A nanobody against the lipoprotein carrier LolA

The binder covers a mixed surface of LolA, an outer membrane lipoprotein carrier protein from Bacteroidaceae. Strands present hydrophobic side chains there, while neighbouring helices and loops supply polar and acidic ones. All structures and outcomes here are computed, so each statement about binding reflects a prediction rather than a measurement.

Target sequence: MKHIYLICLFIAASVFTYAGEDNRAKAILDQTAKAYREAGGINILFEGTQRGTLLLKGECFYLECGGVKSWFDGETQWSYVEENEEVTVSNPSPEELQSINPYALINSYTTLFNYQYGNRHAIKGKQGNEVILTPRRKSDIKSIVLFISDNYQPLHITINLVNGQVQEFRIVSYKTHQPYAETTFHFNPKQYPDAEVIDMR

Starting nanobody: QVQLVESGGGLVQAGGSLRLSCTASGRTFLLLRVAWFRQAPGKEREFLATVNFLLGTTYYMDSVKGRFTISRDKGKNTVYLQMDSLKPEDTAVYYCTAALGGIGPRYYWGQGTQVTVSS

Computed backbone of the complex, before any changes:
Amino acid sequence: MKHIYLICLFIAASVFTYAGEDNRAKAILDQTAKAYREAGGINILFEGTQRGTLLLKGECFYLECGGVKSWFDGETQWSYVEENEEVTVSNPSPEELQSINPYALINSYTTLFNYQYGNRHAIKGKQGNEVILTPRRKSDIKSIVLFISDNYQPLHITINLVNGQVQEFRIVSYKTHQPYAETTFHFNPKQYPDAEVIDMR
Amino acid sequence: QVQLVESGGGLVQAGGSLRLSCTASGRTFLLLRVAWFRQAPGKEREFLATVNFLLGTTYYMDSVKGRFTISRDKGKNTVYLQMDSLKPEDTAVYYCTAALGGIGPRYYWGQGTQVTVSS
């Protein structure tokens, strides 16, 4: 009899907590989007499923990871594969960009994802909160778990795929106000004269 | 290790139809974009059509628009190229290529399938 009462109290407390938390997740995500817009250029070093460098400014990015260099200038994406000396050229949709660059989510998450508050904890001494994103439409992404520090920097990203695979990215370094030129986010064919161009525009 | 396998090529009379398939196999990966190219003997590789695998939106080059239809089956990790009103000029090896998700998207190529259109 006493064990049944304790189980019921725990279940009721858990339901009440979850019912109150969508607004808190929204507030955290909106402040993260604001911090992103105010950060200027951003330099990220990450590790986990893969190790690499991500440079960001507005909707533009440069990514260096796993023998691939990728540029996005806001319209056109170039992906250079060093092993093959090939550069593919495309105009990715917003949905394609979100599966490549988790920071693209922050400016448009309400359109494509439901959101809920997770847990509060610390990573490497930095306090923060988890936010869990689940797709509104059928997707190959099951969920995205963001750990967002109290100064509104995403420092740990976990992407759970519907096929059971998990991709994890831990932010090692996060620098803001980097003075990137527009050319930072554009492929320069003079630097890769032997690259075969695979144009799919 | 991802493999793209084209199938459905063959010999067909002018005005006929063929349906090509491109299936991704190997480790489970997030398909982002699939495109079809062809290469006739002595010519450079020609881009034909692409599909956003997530949304199903398509784009076609003018040379095939109205005759070719690209489509997808997410459940089978497969993209199709329906080719109608075939002409002898469509004779080529047809290749699919696919971008897979994850950081630093890379395009993978299939081995190709021969399409021959006789007059």

Residues are numbered sequentially along each chain, not by an antibody scheme. Substitutions are always in the binder, and each candidate is compared with its parent, the best design so far.

The first candidate changes R to W at position 33 in CDR1 and L to N at position 55 in CDR2. R33 forms a salt bridge with target E96, and L55 rests against target E95. Binding drops sharply, per the model, which cannot place the candidate reliably. Losing the charge pair is a plausible cause, though either substitution could be responsible.

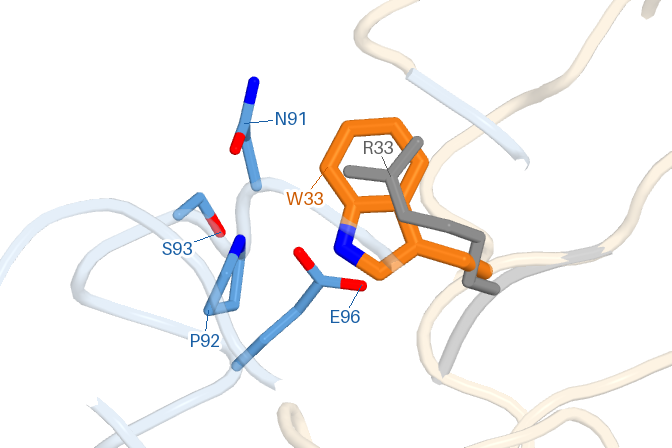
R to W at 33 on the parent's pose near target S93 and E96, with the old side chain gray, the new one orange and target residues blue. Each close-up shows one of several predicted models, with close polar atoms joined by dashes; a bond that most other predictions lack is treated as absent in the text.

The next changes L to P at position 32, which touches target S99 and I100, and R to N at position 33. The pair is a large predicted setback, with no dependable binding arrangement. Proline may distort CDR1, and asparagine cannot form the salt bridge.

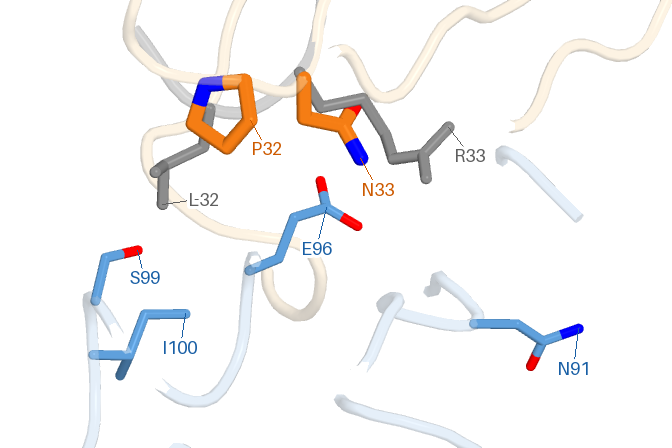
L to P at 32 and R to N at 33 on the parent's pose, near target E96, S99 and I100.

Position 32 then goes from L to I, along with G to Q at position 104 in CDR3, where glycine grazes target L63 and V68. Predicted affinity stays about where it was. I32 meets target E96, and Q104 lies against target C65 and V68. Both seem to be accommodated, but the parent is kept.

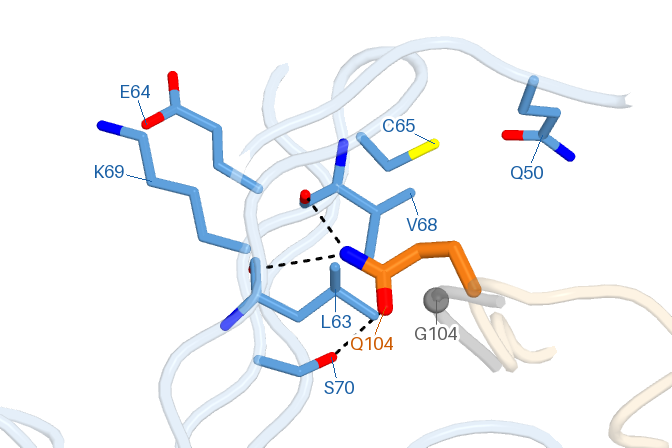
G to Q at 104 near target L63, C65 and V68.

Next comes L to D at position 55, the leucine beside target E95. Binding rises, per the model, and this candidate becomes the parent. D55 puts like charges close together, so its own contact does not explain the gain. Changes elsewhere may: framework R45 gains a salt bridge with target E86, and the I103 backbone a hydrogen bond to target Q50.

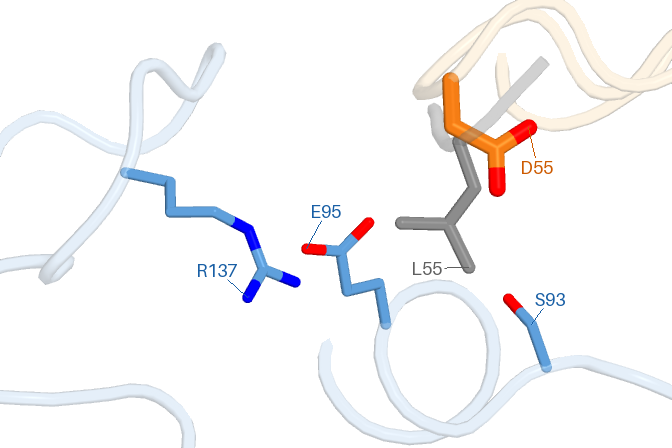
L to D at 55 near target S93, E95 and R137.

Another candidate combines R to H at position 33, the partner of target E96, with I to H at position 103 in CDR3. I103 nestles among target F46, L63, Q167 and F169. The combination is a major predicted setback and leaves the placement uncertain. Histidine is mostly uncharged yet polar, so it may replace neither residue well.

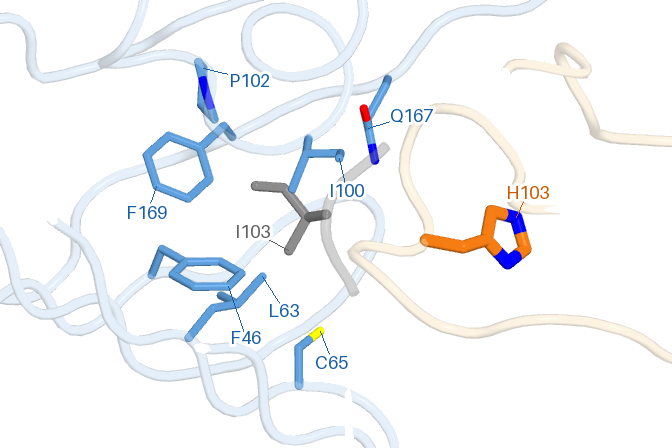
I to H at 103 on the parent's pose, near target F46, L63 and F169.

In CDR1, T to R at position 28 is paired with F to L at position 29. Both old residues make backbone hydrogen bonds with target Q165, and F29 also touches target L161 and Q167. Predicted affinity falls steeply, and no credible complex emerges. The smaller leucine may cover less surface, or the long arginine may disturb the loop.

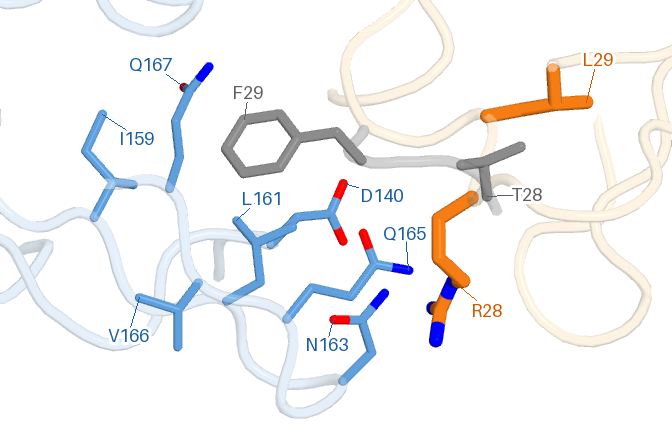
T to R at 28 and F to L at 29 on the parent's pose, near target L161, Q165 and Q167.

L to G at position 30 removes a side chain that leans on target D140. Binding drops greatly, per the model. G30 hardly reaches D140, framework K74 loses its salt bridge to that residue, and T28 loses its bond to target Q165. A side chain here probably helps steady CDR1.

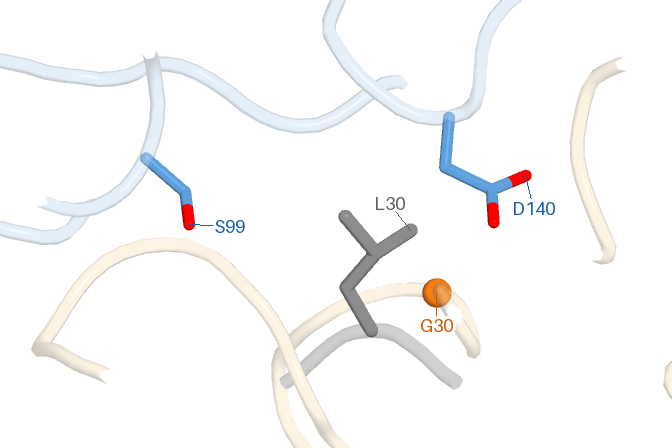
L to G at 30 near target S99 and D140.

Y to N at position 107 in CDR3 replaces a ring lying against target T88 and M200. This is a large setback for predicted binding. N107 hydrogen bonds to T88 but does not reach M200, suggesting that the new bond cannot repay the lost nonpolar contact.

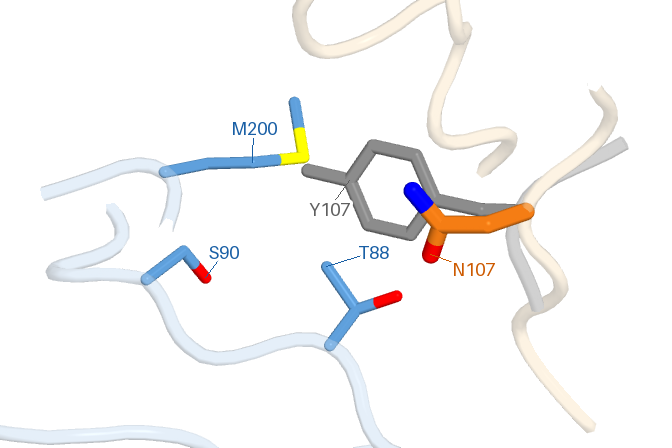
Y to N at 107 near target T88 and M200.

The next candidate has L to Q at position 30, beside target D140, and L to I at position 31, which makes no lasting contact. Predicted affinity rises, and both substitutions enter the parent. Q30 hydrogen bonds to D140 and touches target L161, while I31 remains off the interface. An amide suits an aspartate partner, although the two effects are not separated.

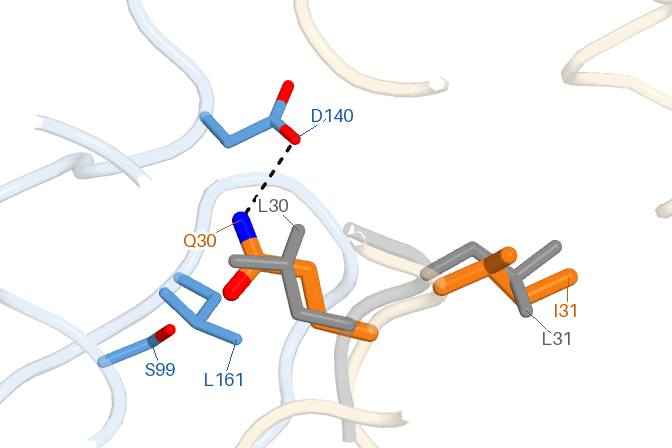
L to Q at 30 and L to I at 31 near target S99, D140 and L161.

N to Q at position 52 in CDR2 is tried with I to E at position 103. N52 hydrogen bonds to target S93 and E96, and I103 touches target F46, Q50, C65 and F169. Binding drops, per the model. The binder shifts, Q52 merely rests against S93, and E103 has no consistent partner. A charge probably fits the hydrophobic pocket poorly, but the lost bonds at 52 may also matter.

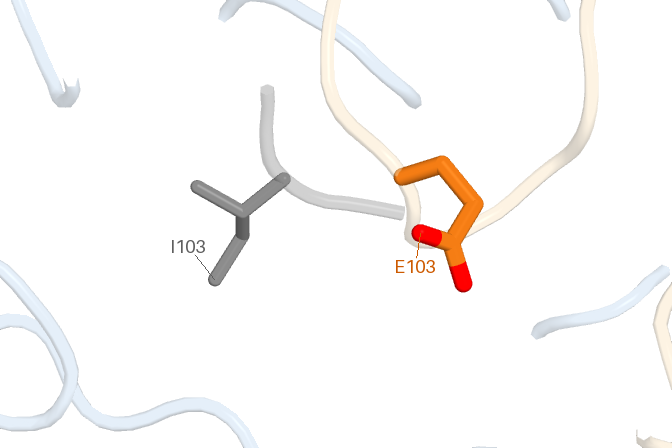
I to E at 103, with the parent laid onto the new pose and no target residue close enough to draw.

L to A at position 32, which touches target S99, is combined with Y to I at position 107, which touches target T88 and M200. Together they are a severe predicted setback, and the model settles on no trustworthy arrangement. Both side chains shrink, which may weaken two parts of the interface at once.

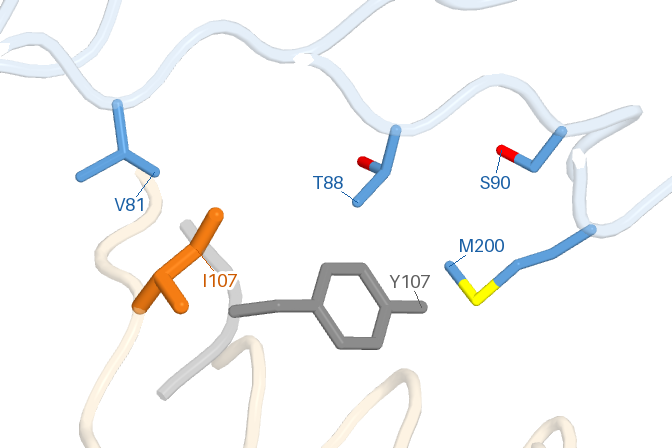
Y to I at 107 near target V81, T88 and M200.

Y to V at position 59 in CDR2, a neighbour of target R201, accompanies Y to E at position 107, over target T88 and M200. Predicted affinity falls a long way. V59 makes no steady contact, and E107 retains only T88. As with asparagine, leaving M200 is a likely cost, though position 59 may contribute.

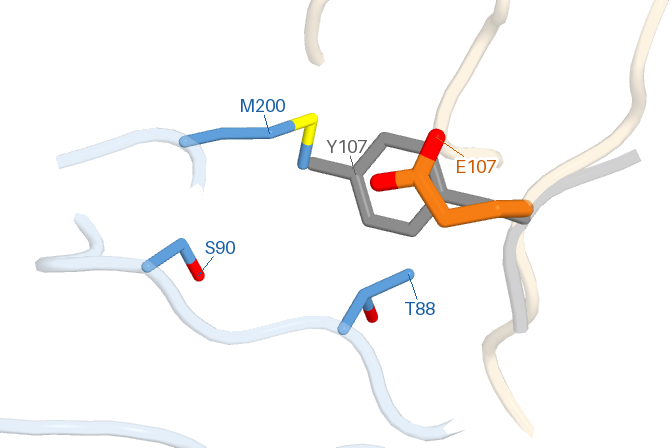
Y to E at 107 near target T88 and M200.

R to T at position 106 in CDR3 alters a residue that lies along target V68 and V81 and forms a salt bridge with target E83. Binding drops sharply, per the model. T106 keeps only V68. Arginine apparently serves twice, with its hydrocarbon stem on the valines and its charged tip at the glutamate.

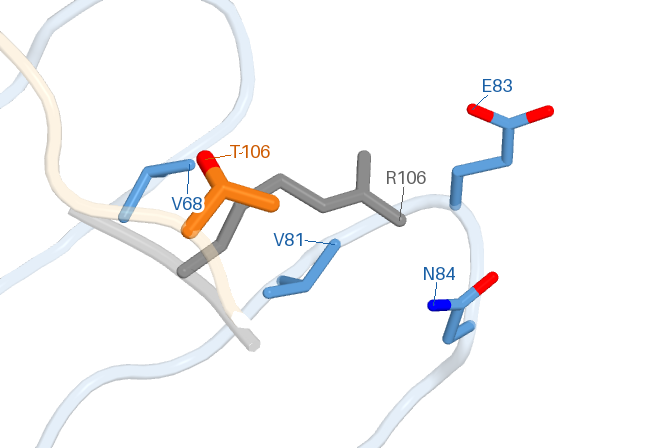
R to T at 106 near target V68, V81 and E83.

T to I at position 28 is then paired with P to G at position 105 in CDR3. T28 bonds through its backbone to target Q165, while P105 touches target L63, S70 and I100 and has a backbone bond to target S79. The pair is a predicted improvement and is carried forward. I28 keeps its backbone bond, G105 only brushes target V68, and F29 gains contact with target L161 and Q167. The loops may settle better, but neither substitution can be credited alone.

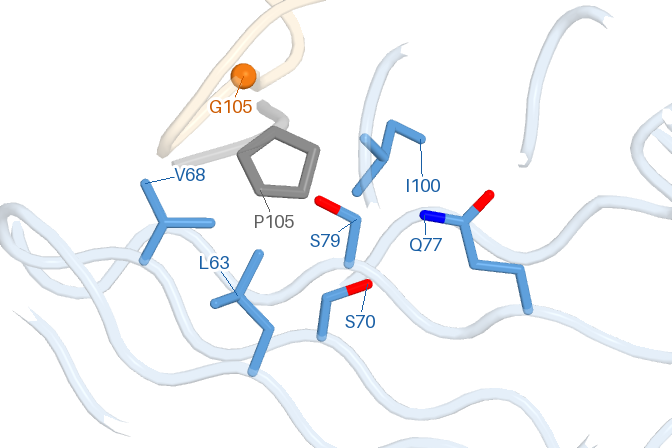
P to G at 105 near target L63, V68, S70 and I100.

The following candidate changes F to E at position 29 and R to T at position 33. F29 now covers target I159, L161, Q165 and Q167, and R33 pairs with target E96 and touches target M200. Predicted affinity falls heavily, with no reliable placement. Losing the ring, the salt bridge or both could account for this.

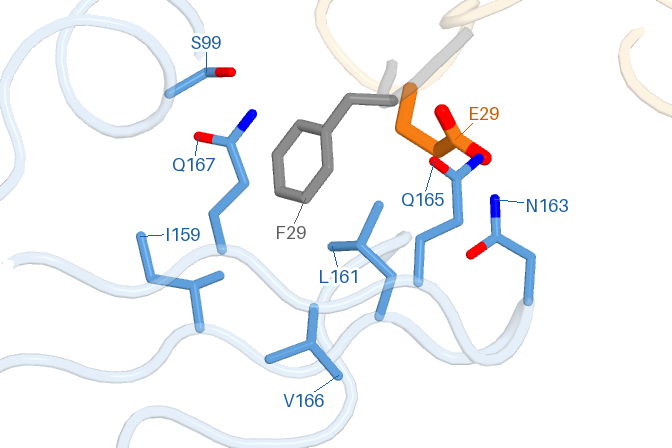
F to E at 29 on the parent's pose, near target I159, L161 and Q167.

Y to D at position 59 replaces the ring against target R201. Binding holds about steady, per the model, and the parent stays. Despite its opposite charge, D59 forms no lasting contact with R201. The tyrosine seems dispensable, which points to position 107 as the main cost when both tyrosines change.

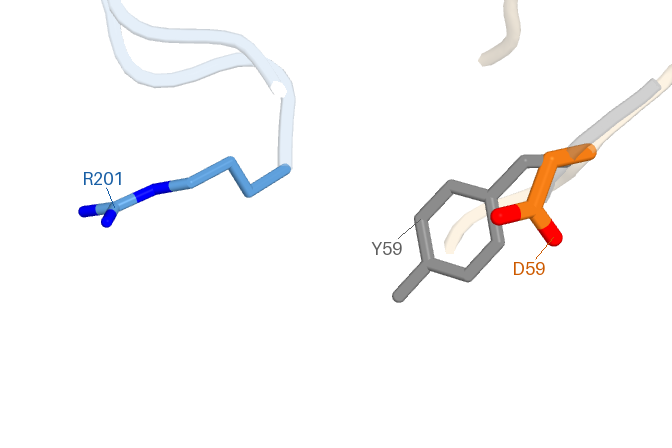
Y to D at 59 near target R201.

L to K at position 32 affects a side chain seated against target E96, S99 and I100. This is a setback for predicted binding. K32 just skims E96 and S99, and binder G102 loses its backbone bonds to S99. Nonpolar bulk appears to suit this spot better than a charge, even with glutamates nearby.

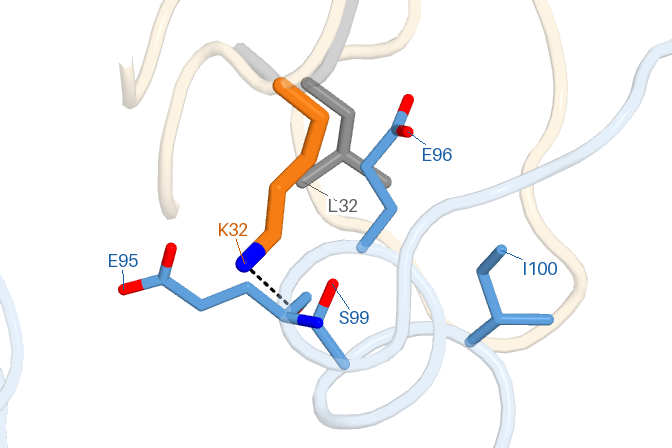
L to K at 32 near target E96, S99 and I100.

F to D at position 29 takes the ring off target I159, L161, Q165 and Q167. Predicted affinity falls. D29 is left with a backbone hydrogen bond to target N163, and a short charged group probably cannot cover the patch as phenylalanine does.

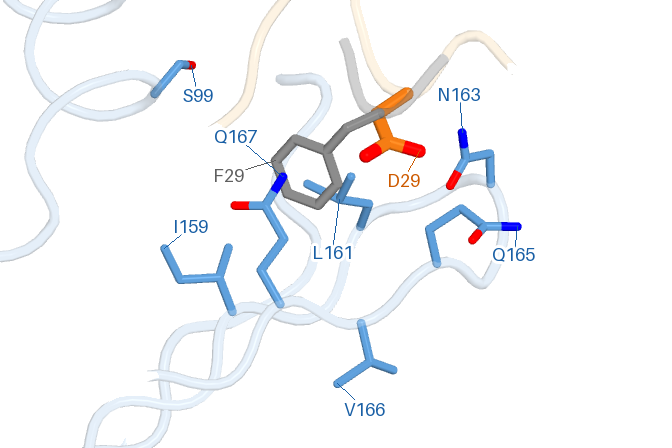
F to D at 29 near target I159, L161, N163 and Q167.

The best design overall carries T to I at 28, L to Q at 30, L to I at 31, L to D at 55 and P to G at 105. Its interface is modelled with confidence, and it is predicted to bind far better than the starting nanobody.

Final sequence: QVQLVESGGGLVQAGGSLRLSCTASGRIFQILRVAWFRQAPGKEREFLATVNFLDGTTYYMDSVKGRFTISRDKGKNTVYLQMDSLKPEDTAVYYCTAALGGIGGRYYWGQGTQVTVSS

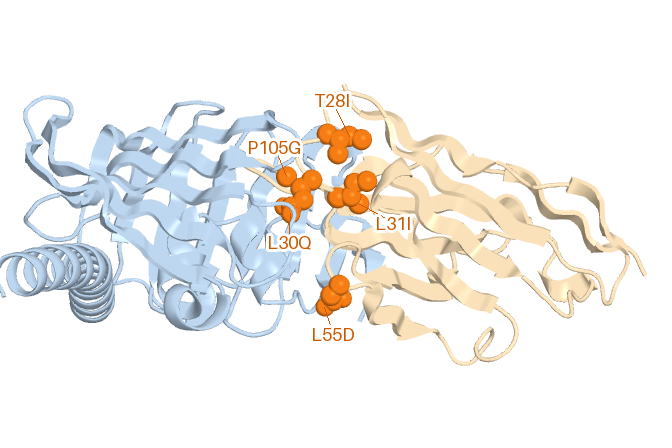
The final complex, with the target pale blue, the binder pale orange and side chains that differ from the start as orange spheres.

Against this target, the predictions favor large nonpolar or aromatic side chains at binder positions 29, 32 and 107: F29 over target I159 and L161, L32 by target S99 and I100, and Y107 on target M200. They favor arginine at 106 for target E83, and a side chain at 30, with glutamine able to bond to target D140. R33, facing target E96, and I103, against target F46 and F169, also look worth keeping, although each is only ever changed alongside another residue. Framework F37, F47 and W109 cover target I198 and M200 but remain untested.

Position 59 appears tolerant, and the best design accommodates aspartate at 55 and glycine at 105. What the predictions disfavor is shortening the side chain at 30, 106 or 107, or trading the hydrophobic contacts at 29 and 32 for charges.